# Fitting an antibody to a HalOD1 domain

A glutamate on a strand near the end of the target's chain marks this site, a negative charge between a leucine and a proline. The target is a HalOD1 output domain-containing protein from Haloarculaceae, and the binder is an antibody Fv. All structures and outcomes here are computed, not measured.

Target sequence: MADEGTVTHAVVSAVARAEGVDPTDVEPPLSESVDTEALERLFRDTRGHVTFEYKEYVVTVSSDGDVALEPLVT

Starting design: VH: QVQLVQSGAEVKKPGASVKVSCKASGYTSIFLFIHWVRQAPGQGLEWMGWISLLRGYTNYTQMFQGRVTMTRDTSISTAYMEVSRLRSDDTAVYYCARQPSPYTFPFDLEVWGKGTTVTVSS VL: QSALTQPPSASGSPGQSVTISCTGTSSDVGGFDSVSWYQQHPGKAPKLMIYEVSKRPSGVPDRFSGSKSGNTASLTVSGLQAEDEADYYCSSGARNFTLVFGGGTKLTVL

Co-folded model of the target and the binder:
């Protein structure tokens, strides 16, 4: 498990909350949808946000660890 | 310390429209979802829908059947809710509310505006 | 669409406990761990008291507690005080990123 309170953890935790499951049970892993190492490095020295698709969500995550989940379809 | 500041009371005639504003003050996050909840006199809370400030996506309850439009202006961190073709039973206090970051679902509305009273009468 | 079912009223004496029920369906209360409880005093906006079934926001006393079994959630207010007299609403997440409220319970402190 990532232990740095990372962007990756914030995204997985948000999805787990939306699905009513433990974060360790979220499937498929986030790494199948986005390069999680690159995501972590992107915010190392910068402020910003990134939007991507994961499962049935449009995910936006900020350098501050805030996560927005929106439906992938309307 | 985040506050939601709503526009003032409105008195409207049936058939008119009303547009209520909700400004997020003290807010720097882009992940603000604004929910609208109304409460008719002596009645309970009724969820109307939400708008995402970042992307402008909306989700409305069916009961208004296209009478509600939610919009936003991200440059001033403000959401708007417009009800058209007003009826007397649209008389209510209209609240805006938001969930805490970092989550959007399931919704727990932590911060509420003070409410905007809309009165629809002839 | 359908409101969650709450008793219209509840009462207790100072120092006692009261429990308010909130019954939904498997598509809301039973399907998500997303039950919240709101306290509303007359003329004021609702205040979040419980979220995620049993969690308390900062500043809410631990005499407010929540639980769920199946499709029914419960708010328990122990050590009742006069200021607890208010309307209480439950809510739950539901399908398609929606929210549903209960009909409300008027709590009277005798």
């Amino acid at each position: 498990m990532a232990d740095e309170g990372t962007v990756t953890h914030a995204v997985v935790s948000a999805v787990a909350r939306a699905e009513g499951v433990d974060p360790t049970d979220v499937e498929p892993p986030l790494s199948e949808s986005v390069d999680t190492e690159a995501l972590e490095r992107l915010f190392r020295d910068t402020r910003g946000h990134v939007t991507f698709e994961y499962k049935e969500y449009v995910v936006t995550v900020s350098s501050d660890g805030d996560v927005a989940l929106e439906p992938l379809v309307t | 310390q985040v506050q939601l500041v709503q526009s003032g009371a409105e008195v409207k005639k049936p058939g008119a429209s009303v547009k209520v504003s909700c400004k997020a003050s003290g807010y720097t996050s882009i992940f603000l979802f604004i929910h609208w909840v109304r409460q008719a006199p002596g009645q309970g809370l009724e969820w109307m829908g939400w708008i995402s400030l970042l992307r402008g996506y909306t989700n409305y309850t069916q009961m208004f059947q296209g009478r509600v439009t939610m919009t936003r202006d991200t440059s001033i961190s403000t959401a708007y809710m417009e009800v058209s073709r007003l009826r007397s039973d649209d008389t209510a206090v209209y609240y805006c509310a938001r969930q805490p970051s970092p989550y959007t679902f399931p919704f727990d509305l932590e911060v509420w505006g003070k409410g905007t009273t809309v009165t629809v009468s002839s | 669409q359908s409101a969650l079912t709450q008793p219209p009223s509840a009462s207790g004496s100072p120092g006692q406990s009261v429990t308010i029920s909130c019954t939904g369906t498997s598509s809301d209360v039973g399907g998500f761990d997303s039950v919240s409880w709101y306290q509303q005093h007359p003329g004021k906006a609702p205040k979040l008291m419980i979220y995620e079934v049993s969690k308390r926001p900062s500043g809410v006393p631990d005499r407010f507690s929540g639980s769920k079994s199946g499709n029914t959630a419960s708010l328990t207010v122990s050590g009742l005080q006069a200021e607890d007299e208010a309307d209480y609403y439950c809510s739950s997440g539901a399908r398609n990123f929606t929210l549903v409220f209960g009909g409300g319970t008027k709590l009277t402190v005798l």

Numbering runs sequentially along each chain, without an antibody numbering scheme.

## Heavy-chain CDR2 and its neighbouring loops

Q: What happens on swapping heavy-chain Tyr57 to Leu and Pro102 to Ile?

A: Computed binding goes up sharply, and both swaps are kept. Heavy-chain Tyr57 lies against target Glu70, whereas the smaller leucine meets target Pro71 and Thr74. Heavy-chain Trp50 also reaches Thr74, and heavy-chain Arg55 gains hydrogen bonds to the target backbone at Pro71 and Leu72. The isoleucine still touches target Asp66 but loses proline's backbone hydrogen bond to Val67. A closer fit to the target's tail may explain the gain, though this round does not separate the swaps.

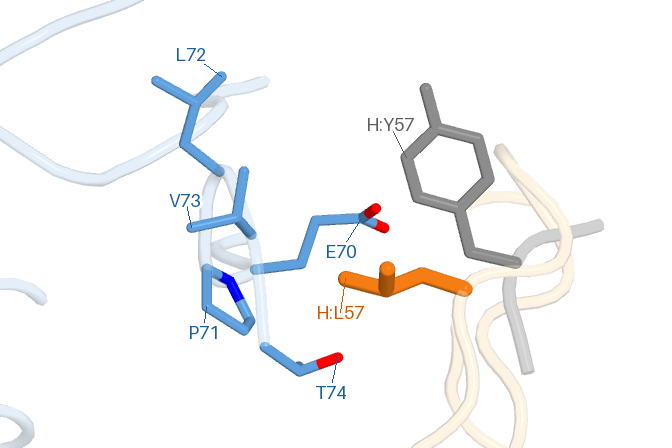
Heavy-chain Tyr57 to Leu beside target Glu70 through Thr74, with the old side chain gray, the new one orange and the target blue. These views use one predicted model apiece and draw its polar contacts as dashes; the text follows the consensus of the predictions, so the two can differ.

Q: What about heavy-chain Arg55 to Asn, Leu57 to Gln and Asn59 to Asp?

A: The design ranks far lower, with no reliable placement on the target. Asparagine cannot reproduce the arginine's salt bridge to target Glu70, and the other swaps add polarity or charge near target Pro71 and Thr74. Any of these could contribute.

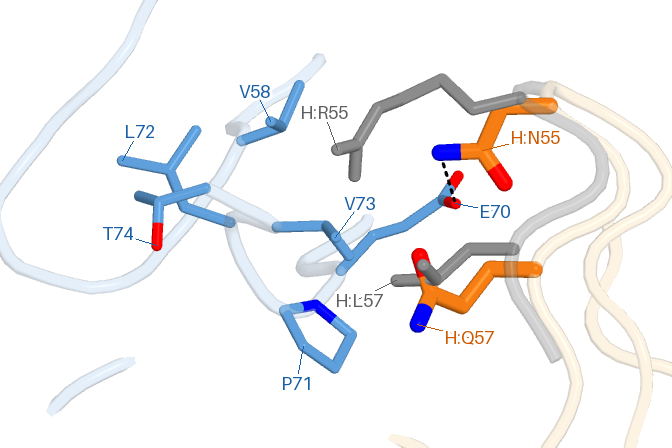
Heavy-chain Arg55 to Asn and Leu57 to Gln near target Val58, Glu70 and Pro71.

Q: How do heavy-chain Ser52 to Leu and light-chain Phe32 to Tyr fare?

A: They are predicted to be very damaging, and the complex becomes uncertain. Leucine lacks the hydroxyl that serine offers target Glu70, a plausible cost. The tyrosine also alters a ring that lies against target Glu19 and Gly20.

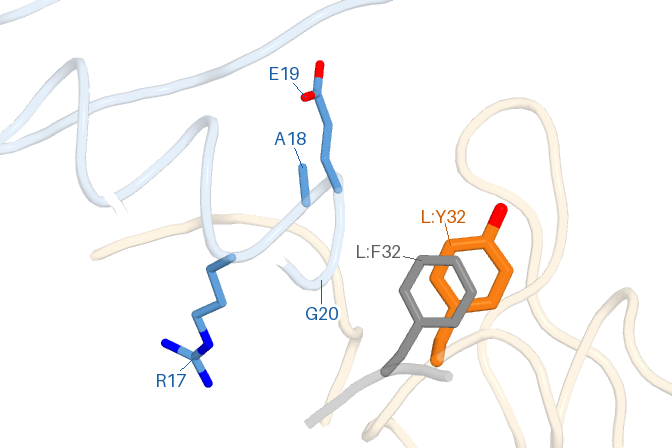
Light-chain Phe32 to Tyr beside target Arg17 through Gly20.

Q: What follows from heavy-chain Arg55 to Phe and Phe105 to Leu, with light-chain Phe32 to Leu?

A: Computed binding goes down steeply, leaving no trustworthy arrangement. The charge that pairs with target Glu70 disappears, as do the rings covering target Arg17 through Gly20, so both sides of the interface may suffer.

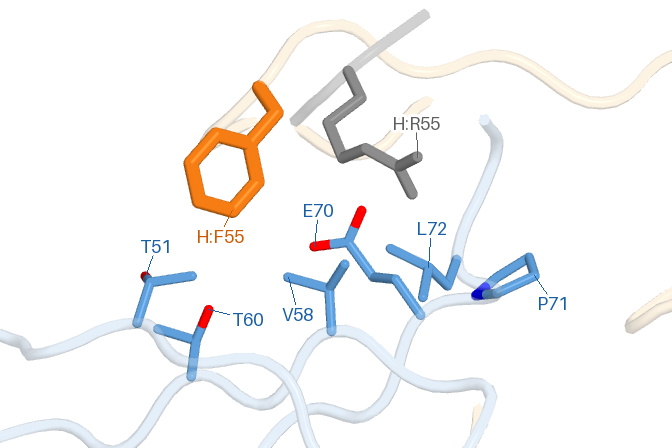
Heavy-chain Arg55 to Phe near target Val58, Glu70 and Leu72.

Q: And heavy-chain Ser52 to Gly with light-chain Phe97 to Leu?

A: This pair is predicted to be very harmful, and its contacts cannot be read with confidence. Glycine has no side chain to bond with target Glu70. Leucine probably fills less of the largely nonpolar patch where the phenylalanine meets target Ala18, Tyr57, Leu69, Glu70 and Pro71.

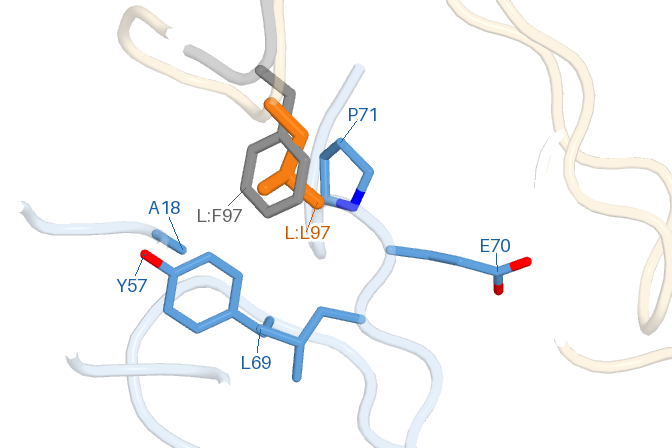
Light-chain Phe97 to Leu among target Ala18, Tyr57, Leu69 and Pro71.

Q: What comes of heavy-chain Leu57 to Lys and Ile102 to Pro, plus light-chain Phe32 to Tyr?

A: The design ranks lower. Lysine retains leucine's partners and adds target Glu70, proline adds target Val67, and tyrosine shifts to target Ala18. However, heavy-chain Trp50 leaves target Thr74, and heavy-chain Arg55 loses target Val58 and its hydrogen bond to Pro71, suggesting a looser hold on the tail.

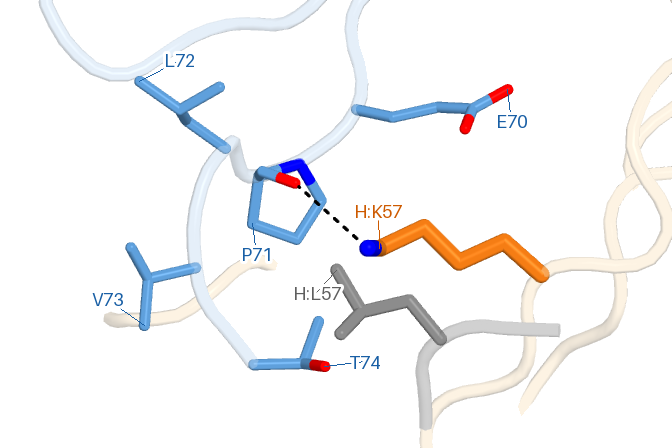
Heavy-chain Leu57 to Lys beside target Glu70, Pro71 and Thr74.

## The CDR3 loops and the surrounding contacts

Q: What do heavy-chain Asn59 to His and Tyr103 to Trp do alongside light-chain Phe97 to Val?

A: They are predicted to be strongly damaging, and no dependable complex emerges. Valine may be too short for the patch around target Leu69. The heavy-chain swaps, which enlarge side chains beside target Thr74 and Val67, could also contribute.

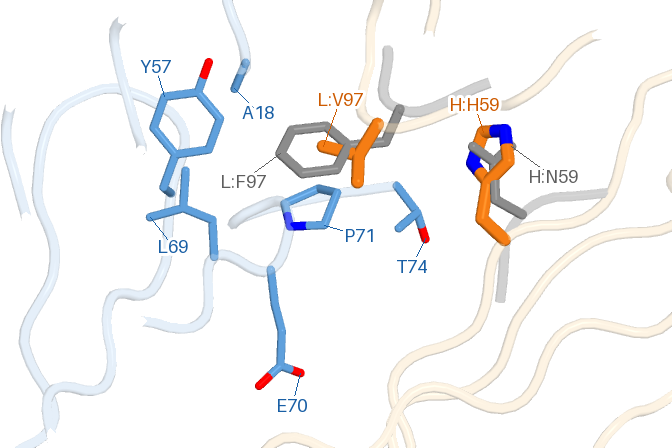
Light-chain Phe97 to Val and heavy-chain Asn59 to His near target Leu69, Pro71 and Thr74.

Q: What about heavy-chain Tyr103 to Phe, with light-chain Ala94 to Gly and Asn96 to Gly?

A: The combination is predicted to be advantageous and becomes the best design so far. The tyrosine only grazes target Val67, but phenylalanine lies across target His49, Thr60, Ser62, Asp66, Val67 and Ala68, while heavy-chain Ile102 leaves Asp66. At positions previously without lasting contact, light-chain Gly96 forms a backbone hydrogen bond with target Ala18, and light-chain Gly94 brushes the same helix. Losing the hydroxyl may let the ring settle, and glycine may let the light-chain loop approach, but no single swap can take the credit.

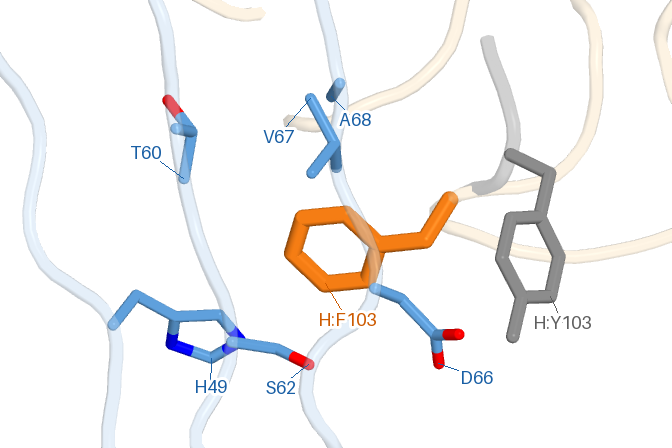
Heavy-chain Tyr103 to Phe over target His49, Thr60, Ser62 and Asp66 through Ala68.

Q: How do heavy-chain Trp50 to Ile and Phe105 to Asp fare with light-chain Glu52 to Met?

A: Computed binding goes far down, and the antibody finds no convincing position. The large ring against target Pro71 and Thr74 is gone, and target Arg17 loses both its aromatic neighbour and its glutamate partner. The new aspartate apparently does not compensate.

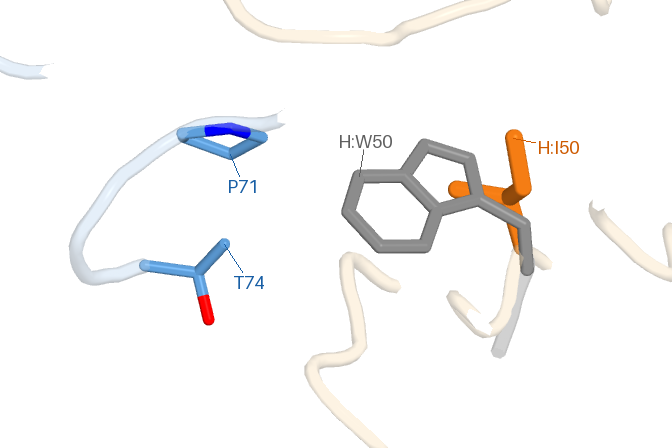
Heavy-chain Trp50 to Ile, laid onto the earlier design's pose, beside target Pro71 and Thr74.

Q: What follows from heavy-chain Phe103 to Ser and light-chain Phe97 to Ile?

A: The design ranks far lower, with too uncertain a structure to trace contacts. Each swap removes a ring spanning several target residues, so lost packing is a likely cause.

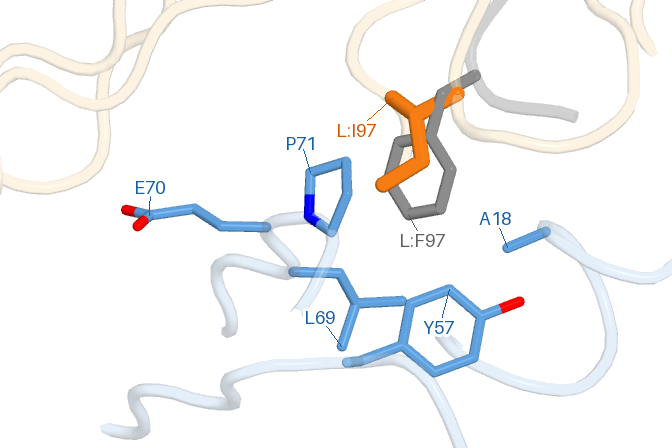
Light-chain Phe97 to Ile near target Ala18, Tyr57, Leu69 and Pro71.

Q: What does heavy-chain Ile102 to Pro do alone?

A: It is predicted to be helpful, so the starting residue returns to the best design so far. Neither side chain touches the target consistently here, so contacts do not explain the gain. Proline might steady the loop carrying heavy-chain Phe103.

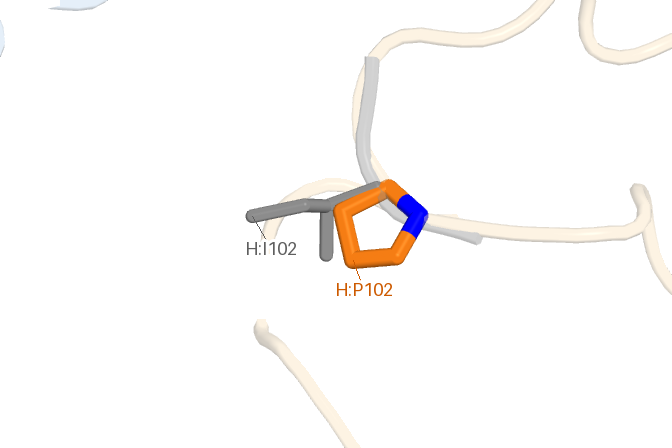
Heavy-chain Ile102 to Pro, with no target residue close enough to draw.

Q: And heavy-chain Leu54 to Thr and Phe103 to Leu, with light-chain Phe97 to His?

A: Together they are predicted to be very harmful. The new leucine merely skims target Val67 and Ala68, and histidine keeps only target Pro71. Heavy-chain position 54 makes faint contact either way, so the phenylalanines are the likelier losses.

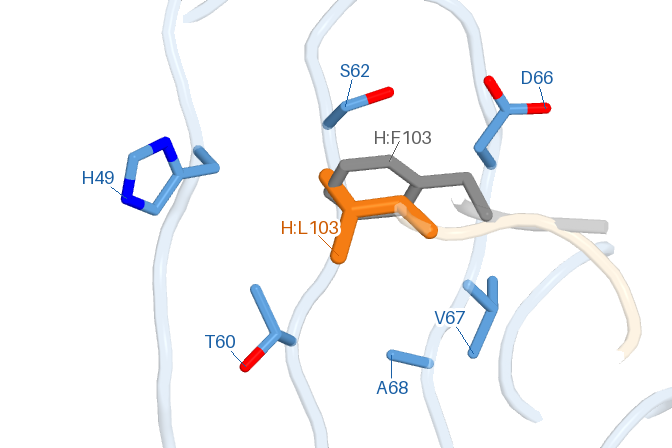
Heavy-chain Phe103 to Leu near target Thr60, Val67 and Ala68.

## Along the target's helix and tail

Q: What comes of heavy-chain Leu57 to Lys and Thr104 to His, plus light-chain Phe32 to Tyr?

A: Computed binding goes down sharply. Lysine bonds to the backbone of target Val73, but it and heavy-chain Trp50 lose target Thr74, and heavy-chain Arg55 loses its bond to target Pro71. Tyrosine moves from target Arg17, Gly20 and Val21 to Ser13, Ala16 and Pro23, while histidine only brushes the strand. The new contacts seem a poor trade for the old.

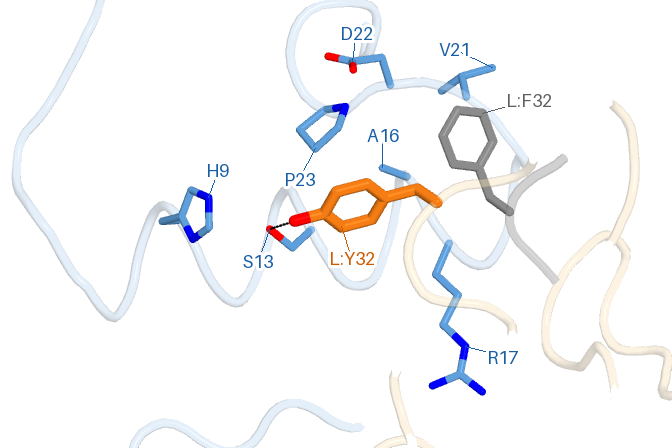
Light-chain Phe32 to Tyr near target Ser13, Ala16, Arg17 and Pro23.

Q: How do heavy-chain Leu54 to Gly, Leu57 to Tyr and Phe103 to Trp fare?

A: The design ranks far lower. Tryptophan covers the same target residues as phenylalanine, and glycine gives up only faint contacts. Tyrosine, however, meets target Val73 instead of Pro71 and Thr74, while heavy-chain Trp50 loses Thr74 and heavy-chain Arg55 loses its backbone bonds. That points toward the tail as the cause.

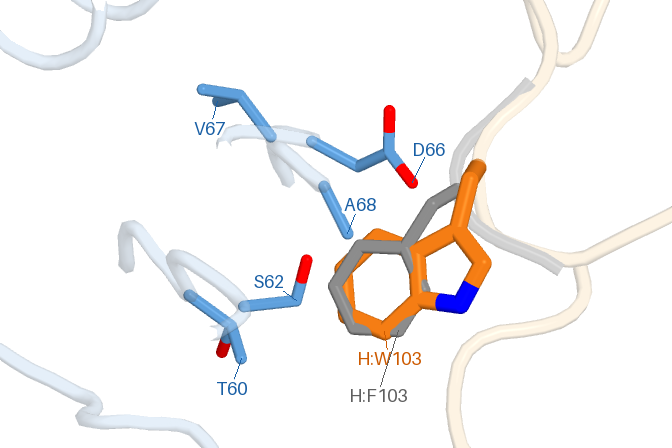
Heavy-chain Phe103 to Trp over target Thr60, Ser62 and Asp66 through Ala68.

Q: What does heavy-chain Thr58 to Asp do alone?

A: It is predicted to be tolerated, ranking about the same, and is not kept. Both residues bond to target Thr74 through their own backbone, which may be why the side chain matters little.

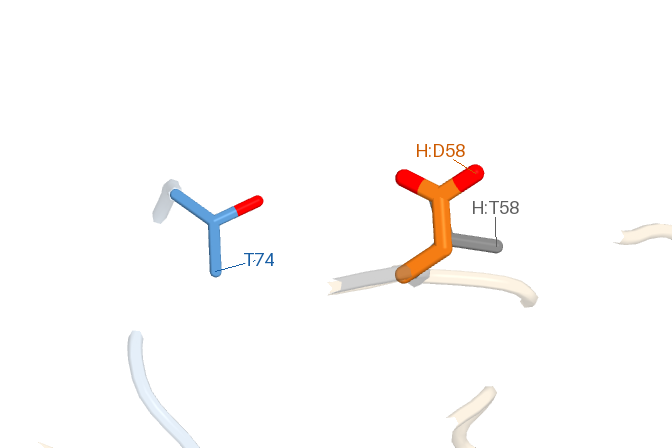
Heavy-chain Thr58 to Asp beside target Thr74.

Q: What does heavy-chain Leu57 to Tyr do alone?

A: It is predicted to be strongly damaging. Tyrosine keeps target Pro71 but trades Thr74 for Val73. Heavy-chain Trp50 again loses Thr74, and heavy-chain Arg55 loses its hydrogen bonds to target Pro71 and Leu72. This round isolates the value of leucine, which probably lets the tail lie where neighbouring side chains can reach it.

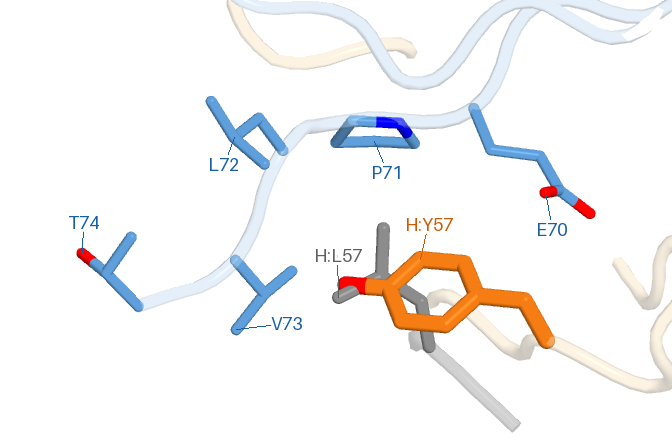
Heavy-chain Leu57 to Tyr beside target Pro71, Val73 and Thr74.

## The whole interface

The best design overall ranks far higher than the start. It carries heavy-chain Tyr57 to Leu and Tyr103 to Phe, with light-chain Ala94 to Gly and Asn96 to Gly.

Final design: VH: QVQLVQSGAEVKKPGASVKVSCKASGYTSIFLFIHWVRQAPGQGLEWMGWISLLRGLTNYTQMFQGRVTMTRDTSISTAYMEVSRLRSDDTAVYYCARQPSPFTFPFDLEVWGKGTTVTVSS VL: QSALTQPPSASGSPGQSVTISCTGTSSDVGGFDSVSWYQQHPGKAPKLMIYEVSKRPSGVPDRFSGSKSGNTASLTVSGLQAEDEADYYCSSGGRGFTLVFGGGTKLTVL

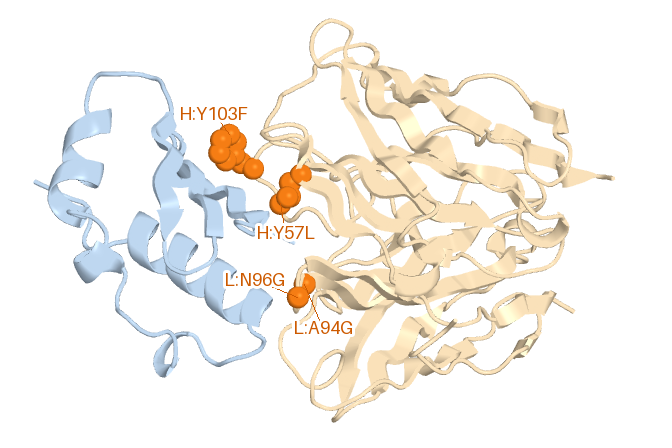
The final complex, with the target pale blue, the binder pale orange and side chains that differ from the start as orange spheres.

The predictions most clearly favor leucine at heavy-chain position 57, against target Pro71 and Thr74, and proline at heavy-chain position 102 in the final loop.

The remaining preferences rest on contacts and combined swaps. Target Glu70 appears to want a positive charge and a small hydrogen-bond donor, supplied by heavy-chain Arg55 and Ser52. The strands and tail suit aromatic rings: heavy-chain Phe103 and Trp50, and light-chain Phe97. Around target Arg17 and Ala18, the favored design offers heavy-chain Phe105, with light-chain Phe32, acidic Glu52 and flexible Gly94 and Gly96.

The predictions argue against tyrosine at heavy-chain position 57 and, less directly, against lysine there, tyrosine at light-chain position 32, shrinking the interface rings, or removing the partners of target Glu70.